# Nanobody substitutions against HypA

The target is HypA, a hydrogenase maturation factor from a Clostridia bacterium.

Target sequence: MHELALAQEMLVILNEEAARHRLKKVTGITLEVGVLANVVPEALSFAFEALTGDTIFEGATLVLHKIPVKAVCQDCGESYTALQIPFFCPQCKSNKASILAGTELHIVNLMGEAHDDY

Starting nanobody: QVQLVESGGGSVQAGGSLRLSCAASGNTSSISIMGWFRQAPGKEREGVAALLTSDGSTYYADSVKGRFTVSLDNAKNTVYLQMNSLKPEDTALYYCAAKRYRPLGDGSYEYGPAYWGQGTQVTVSA

Predicted structure:
Amino acid sequence: MHELALAQEMLVILNEEAARHRLKKVTGITLEVGVLANVVPEALSFAFEALTGDTIFEGATLVLHKIPVKAVCQDCGESYTALQIPFFCPQCKSNKASILAGTELHIVNLMGEAHDDY
Amino acid sequence: QVQLVESGGGSVQAGGSLRLSCAASGNTSSISIMGWFRQAPGKEREGVAALLTSDGSTYYADSVKGRFTVSLDNAKNTVYLQMNSLKPEDTALYYCAAKRYRPLGDGSYEYGPAYWGQGTQVTVSA
Repeated sequence: MHELALAQEMLVILNEEAARHRLKKVTGITLEVGVLANVVPEALSFAFEALTGDTIFEGATLVLHKIPVKAVCQDCGESYTALQIPFFCPQCKSNKASILAGTELHIVNLMGEAHDDY
Repeated sequence: QVQLVESGGGSVQAGGSLRLSCAASGNTSSISIMGWFRQAPGKEREGVAALLTSDGSTYYADSVKGRFTVSLDNAKNTVYLQMNSLKPEDTALYYCAAKRYRPLGDGSYEYGPAYWGQGTQVTVSA
């Protein structure tokens, strides 16, 4: 999926979360991004810049937490983690794996300024 | 601090070409992505093209794919936008932008607000 399309979808969720928390300005956004999410962090950040002009998110700092791959080898059954792609089973060097983690793309946190209560 | 200066805008007939330049100066060592945005009157700003400084990978809006090419001259810290087969819809103020990254000690990366140039006008007549 194109990083611009991902950013558009995430911005819908971000607006909902900001409204739920009654934020008038968002200064920070924290995401979890799995190694396997097939997301280029720089491109995603640039896409957000394109979409957030004249919004409460304008100028917000983006923090990306990388989530490692957690895998089980399909050939030998070894459980392992990997911090990058490509990856291979450390025991038998197979490239066949069942993926347990590493595909995440989640909004973890918003930082900002709230509206005053009346 | 990073300064971005655009040049190369102008007026051209539909089907024509223009080449925009954006020179970066200042503390450029941690810039991770550079690219181009545009804003037409009464419209929201949109991304046009971007280039990763680490490996030269390029990204394009669907509306310009196949017509526009972004490139980088590392020696001059200058990003270019070659615009071919221009359409009246391409009329806009074109802005250069750059973002830097900052590694955090826990394996995370922080991407602060973009640095922006002042813009260069592109006008395409029917």

The site combines a HypA helix, bearing Glu42, Ser45, Phe46 and Glu49, with a strand beginning at Thr61 that pairs with the nanobody's CDR3 loop. Numbering is sequential along each chain, not an antibody scheme. All structures and binding effects here are computed; none is measured.

Each variant is compared with the parent sequence, the best design so far, and its substitutions carry forward only where stated.

## Glutamate 110 to lysine

What does reversing this CDR3 charge do?

Result: Predicted binding is reduced. Glu110 lies against target Thr61 and Val63, whereas lysine touches only Thr61. A new hydrogen bond from binder Arg45 to the target's Glu49 backbone apparently does not compensate.

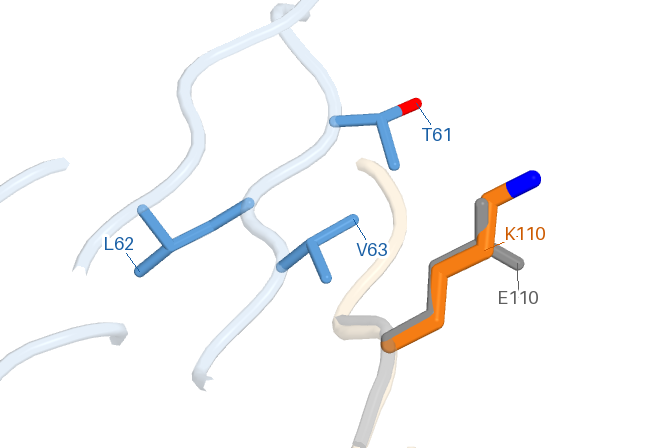
Glutamate 110 (gray) to lysine (orange), with target Thr61, Leu62 and Val63 (blue). Only one of the repeated predictions is pictured each time, with dashes for its possible hydrogen bonds; the text follows the consensus of the predictions, so the two can differ.

## Serine 32 to alanine

Does removing this CDR1 hydroxyl matter?

Result: The substitution is predicted to improve binding and is kept. Serine rests against target Glu42, which alanine only grazes. That lighter contact does not itself explain the gain.

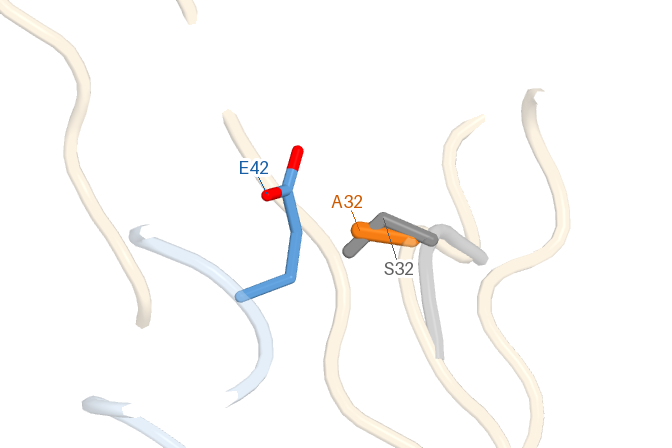
Serine 32 to alanine, beside target Glu42.

## Glycine 35 to histidine, tyrosine 59 to asparagine, tyrosine 109 to lysine, tyrosine 111 to glycine

How do changes across all three CDRs fare?

Result: This is a much poorer predicted binder, with no reliable placement. Glycine removes the Tyr111 ring that lay against target Pro41, Glu42, Ser45 and Leu64, a plausible cost that cannot be separated from the other substitutions.

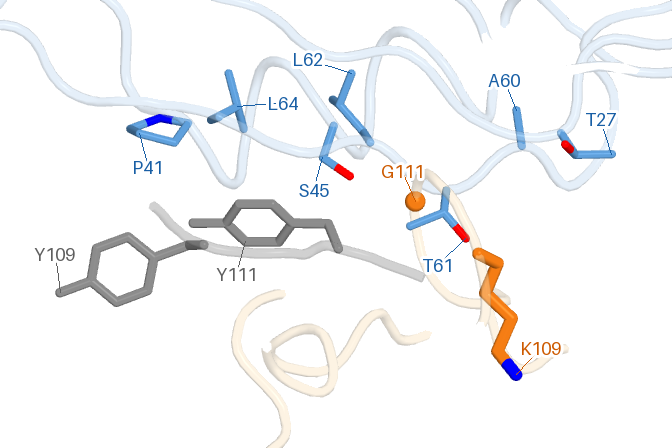
Tyrosine 111 to glycine and tyrosine 109 to lysine, overlaid on the parent pose near target Pro41 and Leu64.

## Serine 108 to valine

What follows from a branched side chain here in CDR3?

Result: The variant is predicted to bind better and becomes the parent sequence. Valine keeps serine's contact with target His65, and binder Gly107 gains a backbone hydrogen bond with target Lys66. Valine's preference for strands may help extend the pairing.

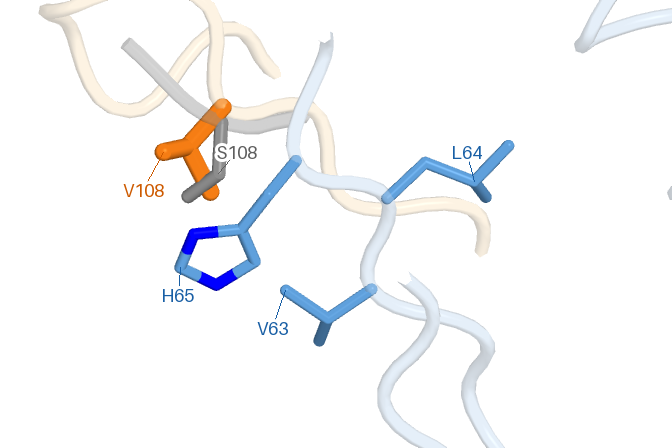
Serine 108 to valine, with target Val63, Leu64 and His65.

## Lysine 99 to isoleucine

What if this CDR3 residue turns hydrophobic?

Result: Predicted binding is sharply reduced, and the pose becomes uncertain. Lysine touched target Phe46, hydrogen-bonded to Ser45 and formed a salt bridge with Glu49. Isoleucine can make neither polar interaction, which may matter in this parent sequence.

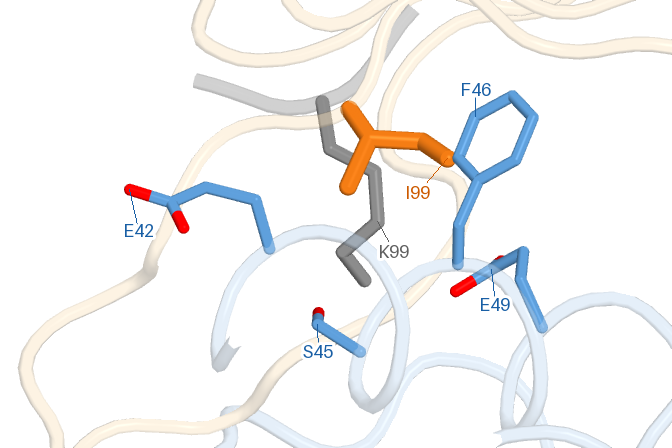
Lysine 99 to isoleucine, overlaid on the parent pose near target Ser45, Phe46 and Glu49.

## Serine 57 to threonine, lysine 99 to methionine, aspartate 106 to glycine, valine 108 to serine

How do these CDR2 and CDR3 substitutions combine?

Result: They are predicted to impair binding. Met99 lies against target Ser45, Phe46 and Glu49 without lysine's polar bonds, and Ser108 undoes the earlier substitution, though it hydrogen-bonds to target His65. Binder positions 57 and 106 make no lasting contact. The loss, despite new contacts elsewhere, has no isolated cause.

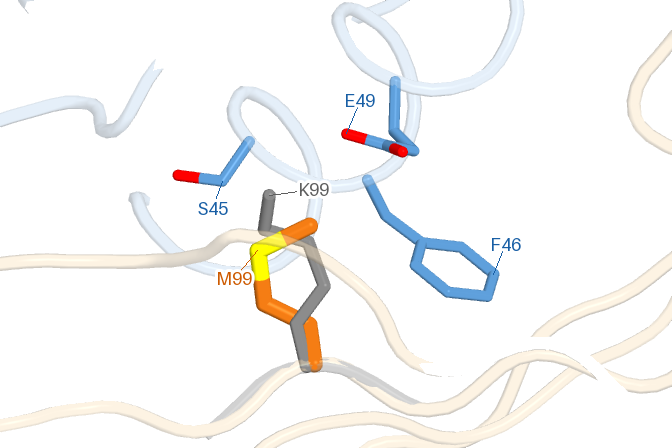
Lysine 99 to methionine, with target Ser45, Phe46 and Glu49.

## Alanine 97 to glutamate, tyrosine 109 to histidine, glutamate 110 to threonine, tyrosine 111 to arginine

What does a more polar CDR3 do?

Result: It is predicted to bind far worse, without a dependable pose. Charges replace Ala97, beside target Phe46, and Tyr111, which spans the target's helix and strand. Burying either could be costly, but neither is tested alone.

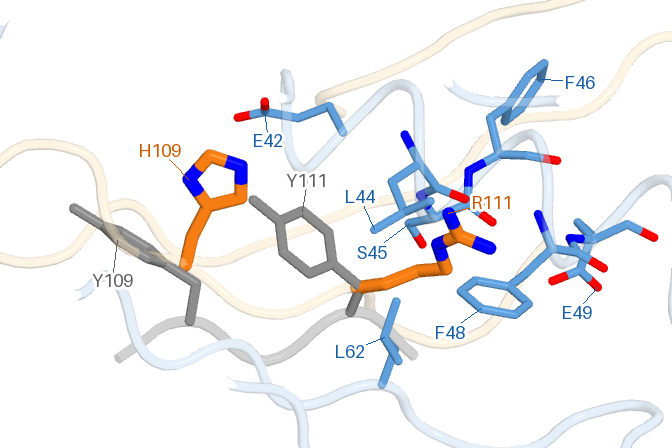
Tyrosine 111 to arginine and tyrosine 109 to histidine, overlaid on the parent pose near target Ser45 and Leu62.

## Leucine 52 to tyrosine, tyrosine 59 to lysine, alanine 97 to tyrosine, tyrosine 109 to methionine

What comes of redistributing tyrosines in CDR2 and CDR3?

Result: Predicted binding is greatly reduced, and no clear complex emerges. Previously, binder Leu52 met target Val40 and Glu42, Tyr59 met target Met1 and Ala43, and Ala97 met target Phe46. The new rings may crowd the helix, though the effects are entangled.

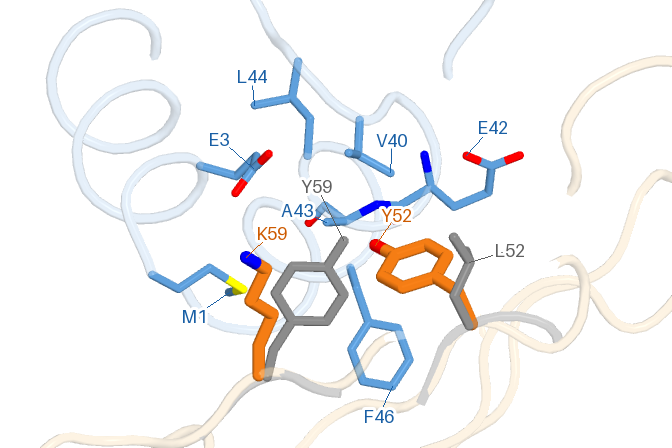
Tyrosine 59 to lysine and leucine 52 to tyrosine, overlaid on the parent pose near target Met1, Val40 and Ala43.

## Leucine 52 to isoleucine

Does shifting this CDR2 side chain's branch matter?

Result: Predicted binding is essentially unchanged, so leucine stays. Isoleucine touches target Glu42 but loses Val40, suggesting that contact contributes little.

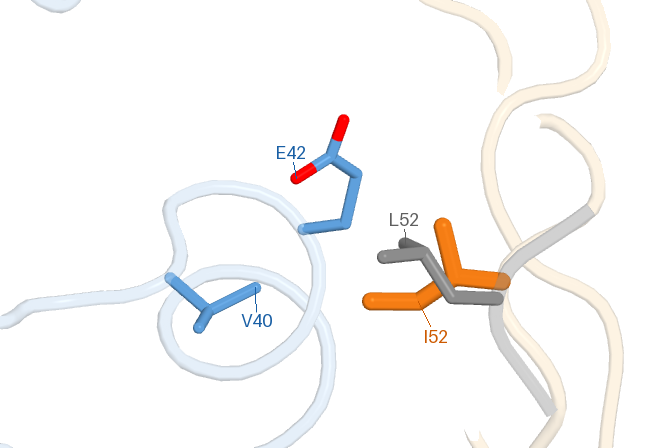
Leucine 52 to isoleucine, with target Val40 and Glu42.

## Glycine 35 to arginine

How does a long, charged side chain fare here in CDR1?

Result: It is predicted to impair binding severely, leaving the pose unresolved. Glycine only brushes target Phe46, and arginine probably finds too little room there.

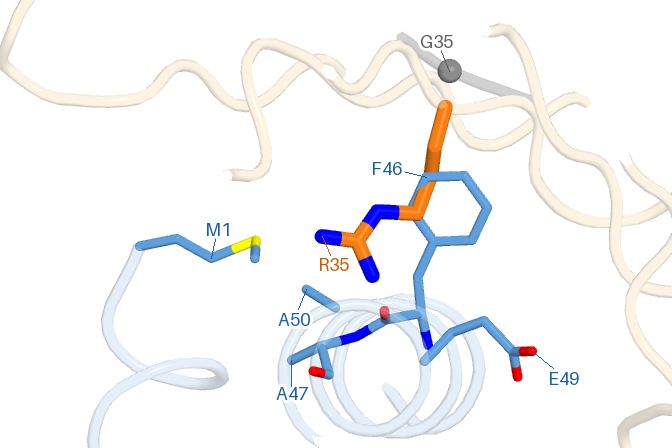
Glycine 35 to arginine, overlaid on the parent pose near target Phe46 and Glu49.

## Isoleucine 33 to valine, leucine 52 to isoleucine, lysine 99 to isoleucine, glutamate 110 to lysine

What happens when three earlier substitutions join a smaller CDR1 residue?

Result: Predicted binding is improved, and all four enter the parent sequence. Val33 retains contact with target Glu42 and Phe46, Ile52 with target Glu42, and Lys110 with target Thr61. Ile99 sits against target Ser45, Phe46 and Glu49 without lysine's polar bonds, while binder Ala97 loses its contact with Phe46.

Individually, in earlier comparisons, Ile99 is strongly unfavorable, Lys110 unfavorable and Ile52 neutral. Perhaps the smaller Val33 lets Ile99 settle beside target Phe46, but no variant isolates this.

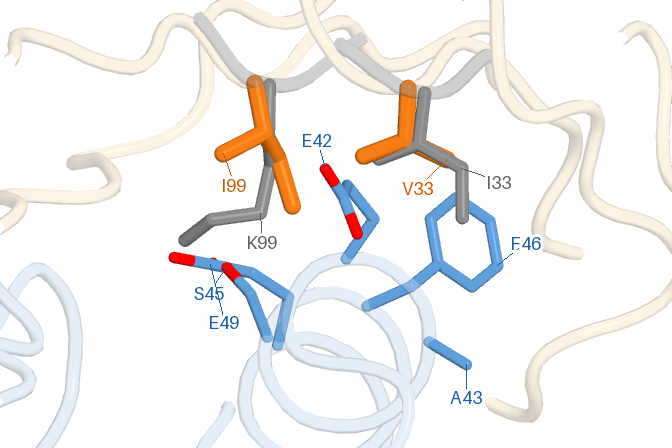
Lysine 99 to isoleucine and isoleucine 33 to valine, with target Glu42, Phe46 and Glu49.

## Arginine 102 to lysine

Does the kind of positive side chain matter at this CDR3 position?

Result: Predicted binding is about the same, and arginine remains. Neither residue consistently reaches the target.

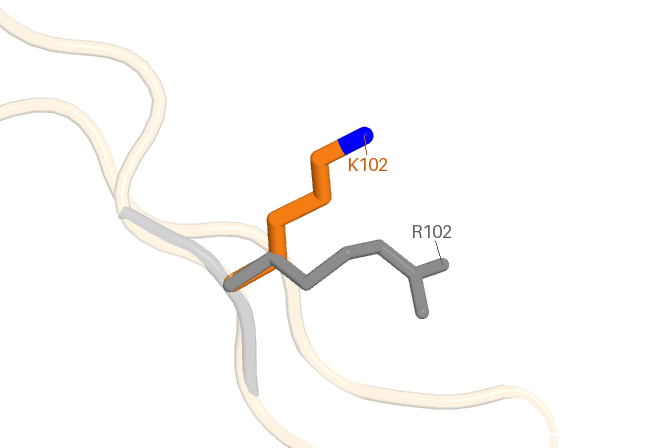
Arginine 102 to lysine, with no target residue nearby.

## Alanine 32 to leucine

What does extra bulk do at this CDR1 position?

Result: The variant is a far poorer predicted binder and cannot be placed reliably. Alanine just skims target Glu42. Since it outperforms both serine and leucine, small size seems to suit this spot.

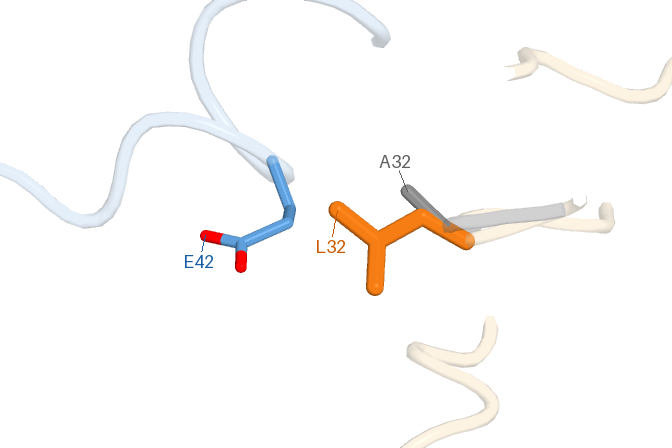
Alanine 32 to leucine, beside target Glu42.

## Alanine 32 to leucine, isoleucine 52 to serine, isoleucine 99 to leucine, tyrosine 111 to phenylalanine

How does Leu32 fare alongside other binder substitutions?

Result: Predicted binding is again greatly reduced, with an uncertain pose. Phenylalanine lacks the hydroxyl that likely forms Tyr111's hydrogen bond to target Glu42, but Leu32 alone could account for the loss.

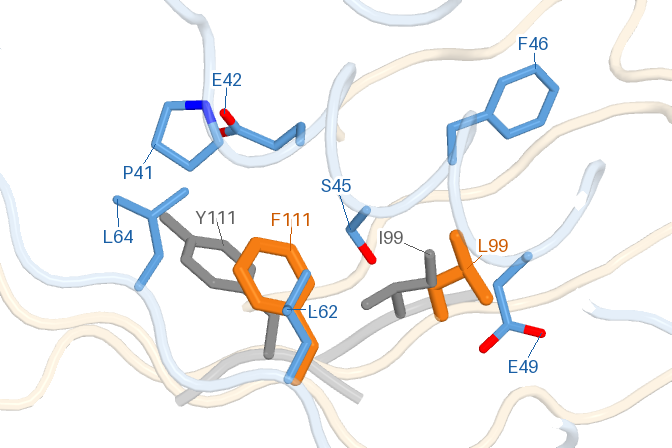
Tyrosine 111 to phenylalanine and isoleucine 99 to leucine, with target Glu42, Ser45 and Phe46.

## Glycine 35 to tyrosine

What about an aromatic ring at this CDR1 position?

Result: The variant is predicted to bind much worse and finds no convincing pose. Like arginine, tyrosine may fill space that glycine leaves for target Phe46.

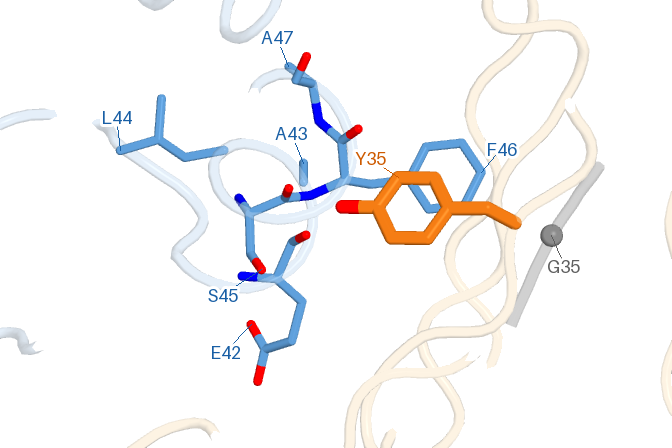
Glycine 35 to tyrosine, overlaid on the parent pose near target Ala43 and Phe46.

## Tyrosine 59 to phenylalanine, isoleucine 99 to leucine, valine 108 to phenylalanine, lysine 110 to tyrosine

How does a more aromatic binding surface perform?

Result: The set is predicted to impair binding heavily. Rings replace Val108 and Lys110, which touched target His65 and Thr61, while binder positions 59 and 99 change against the helix. Without a trustworthy pose, the cause stays open.

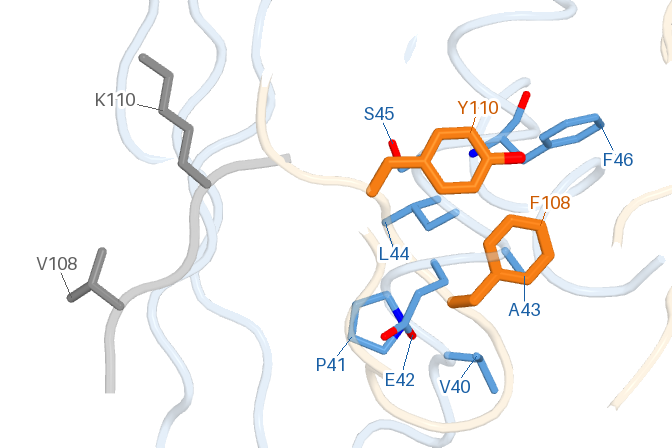
Lysine 110 to tyrosine and valine 108 to phenylalanine, overlaid on the parent pose with target Val40 through Phe46.

## Alanine 50 to tryptophan

What does a large ring do here in CDR2?

Result: Predicted binding is strongly reduced. Tryptophan keeps alanine's contact with target Phe46 and adds Met1, but binder Tyr59 loses target Ala43. The bulk may disturb neighboring packing.

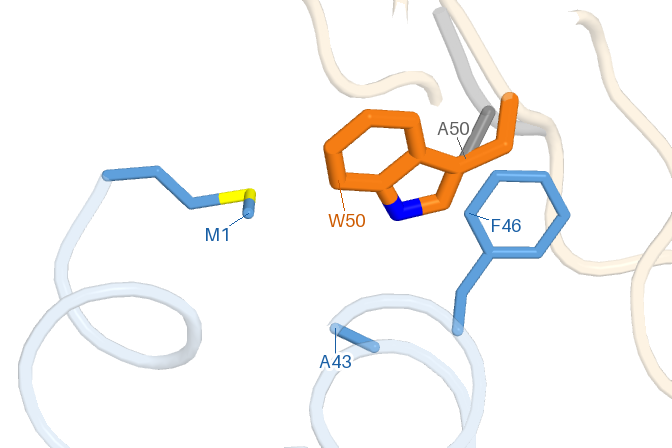
Alanine 50 to tryptophan, with target Met1, Ala43 and Phe46.

## The final design and what HypA wants

The best design, a far better predicted binder than the start, carries serine 32 to alanine, isoleucine 33 to valine, leucine 52 to isoleucine, lysine 99 to isoleucine, serine 108 to valine and glutamate 110 to lysine.

Final sequence: QVQLVESGGGSVQAGGSLRLSCAASGNTSSIAVMGWFRQAPGKEREGVAALITSDGSTYYADSVKGRFTVSLDNAKNTVYLQMNSLKPEDTALYYCAAIRYRPLGDGVYKYGPAYWGQGTQVTVSA

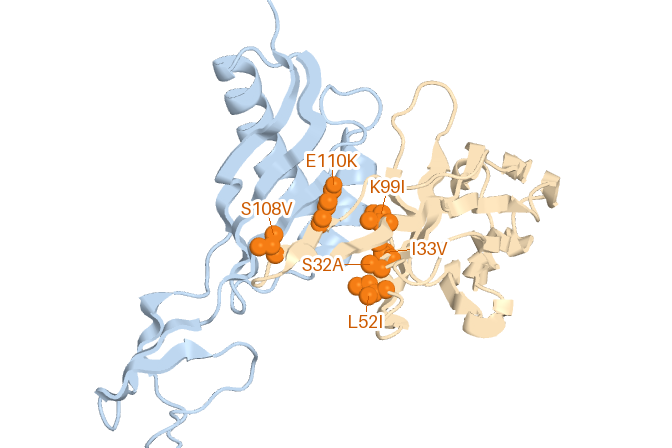
The final complex, with HypA pale blue, the nanobody pale orange and substituted side chains as orange spheres.

The predictions favor a hydrophobic cradle for target Phe46, formed by binder Val33, Phe37, Ala50 and Ile99. Isoleucine at 99 is favored only with its accompanying substitutions; before them, lysine's polar bonds appear preferable. Nearby, binder position 52 accepts leucine or isoleucine.

They also favor backbone pairing of binder Gly107, Tyr109 and Tyr111 with target Lys66, Leu64 and Leu62, with strand-forming valine at binder position 108. Tyr111 links helix and strand and seems worth preserving, although it is never changed alone.

Above all, the predictions argue against bulk at binder positions 32, 35 and 50, where alanine, glycine and alanine, respectively, fare best.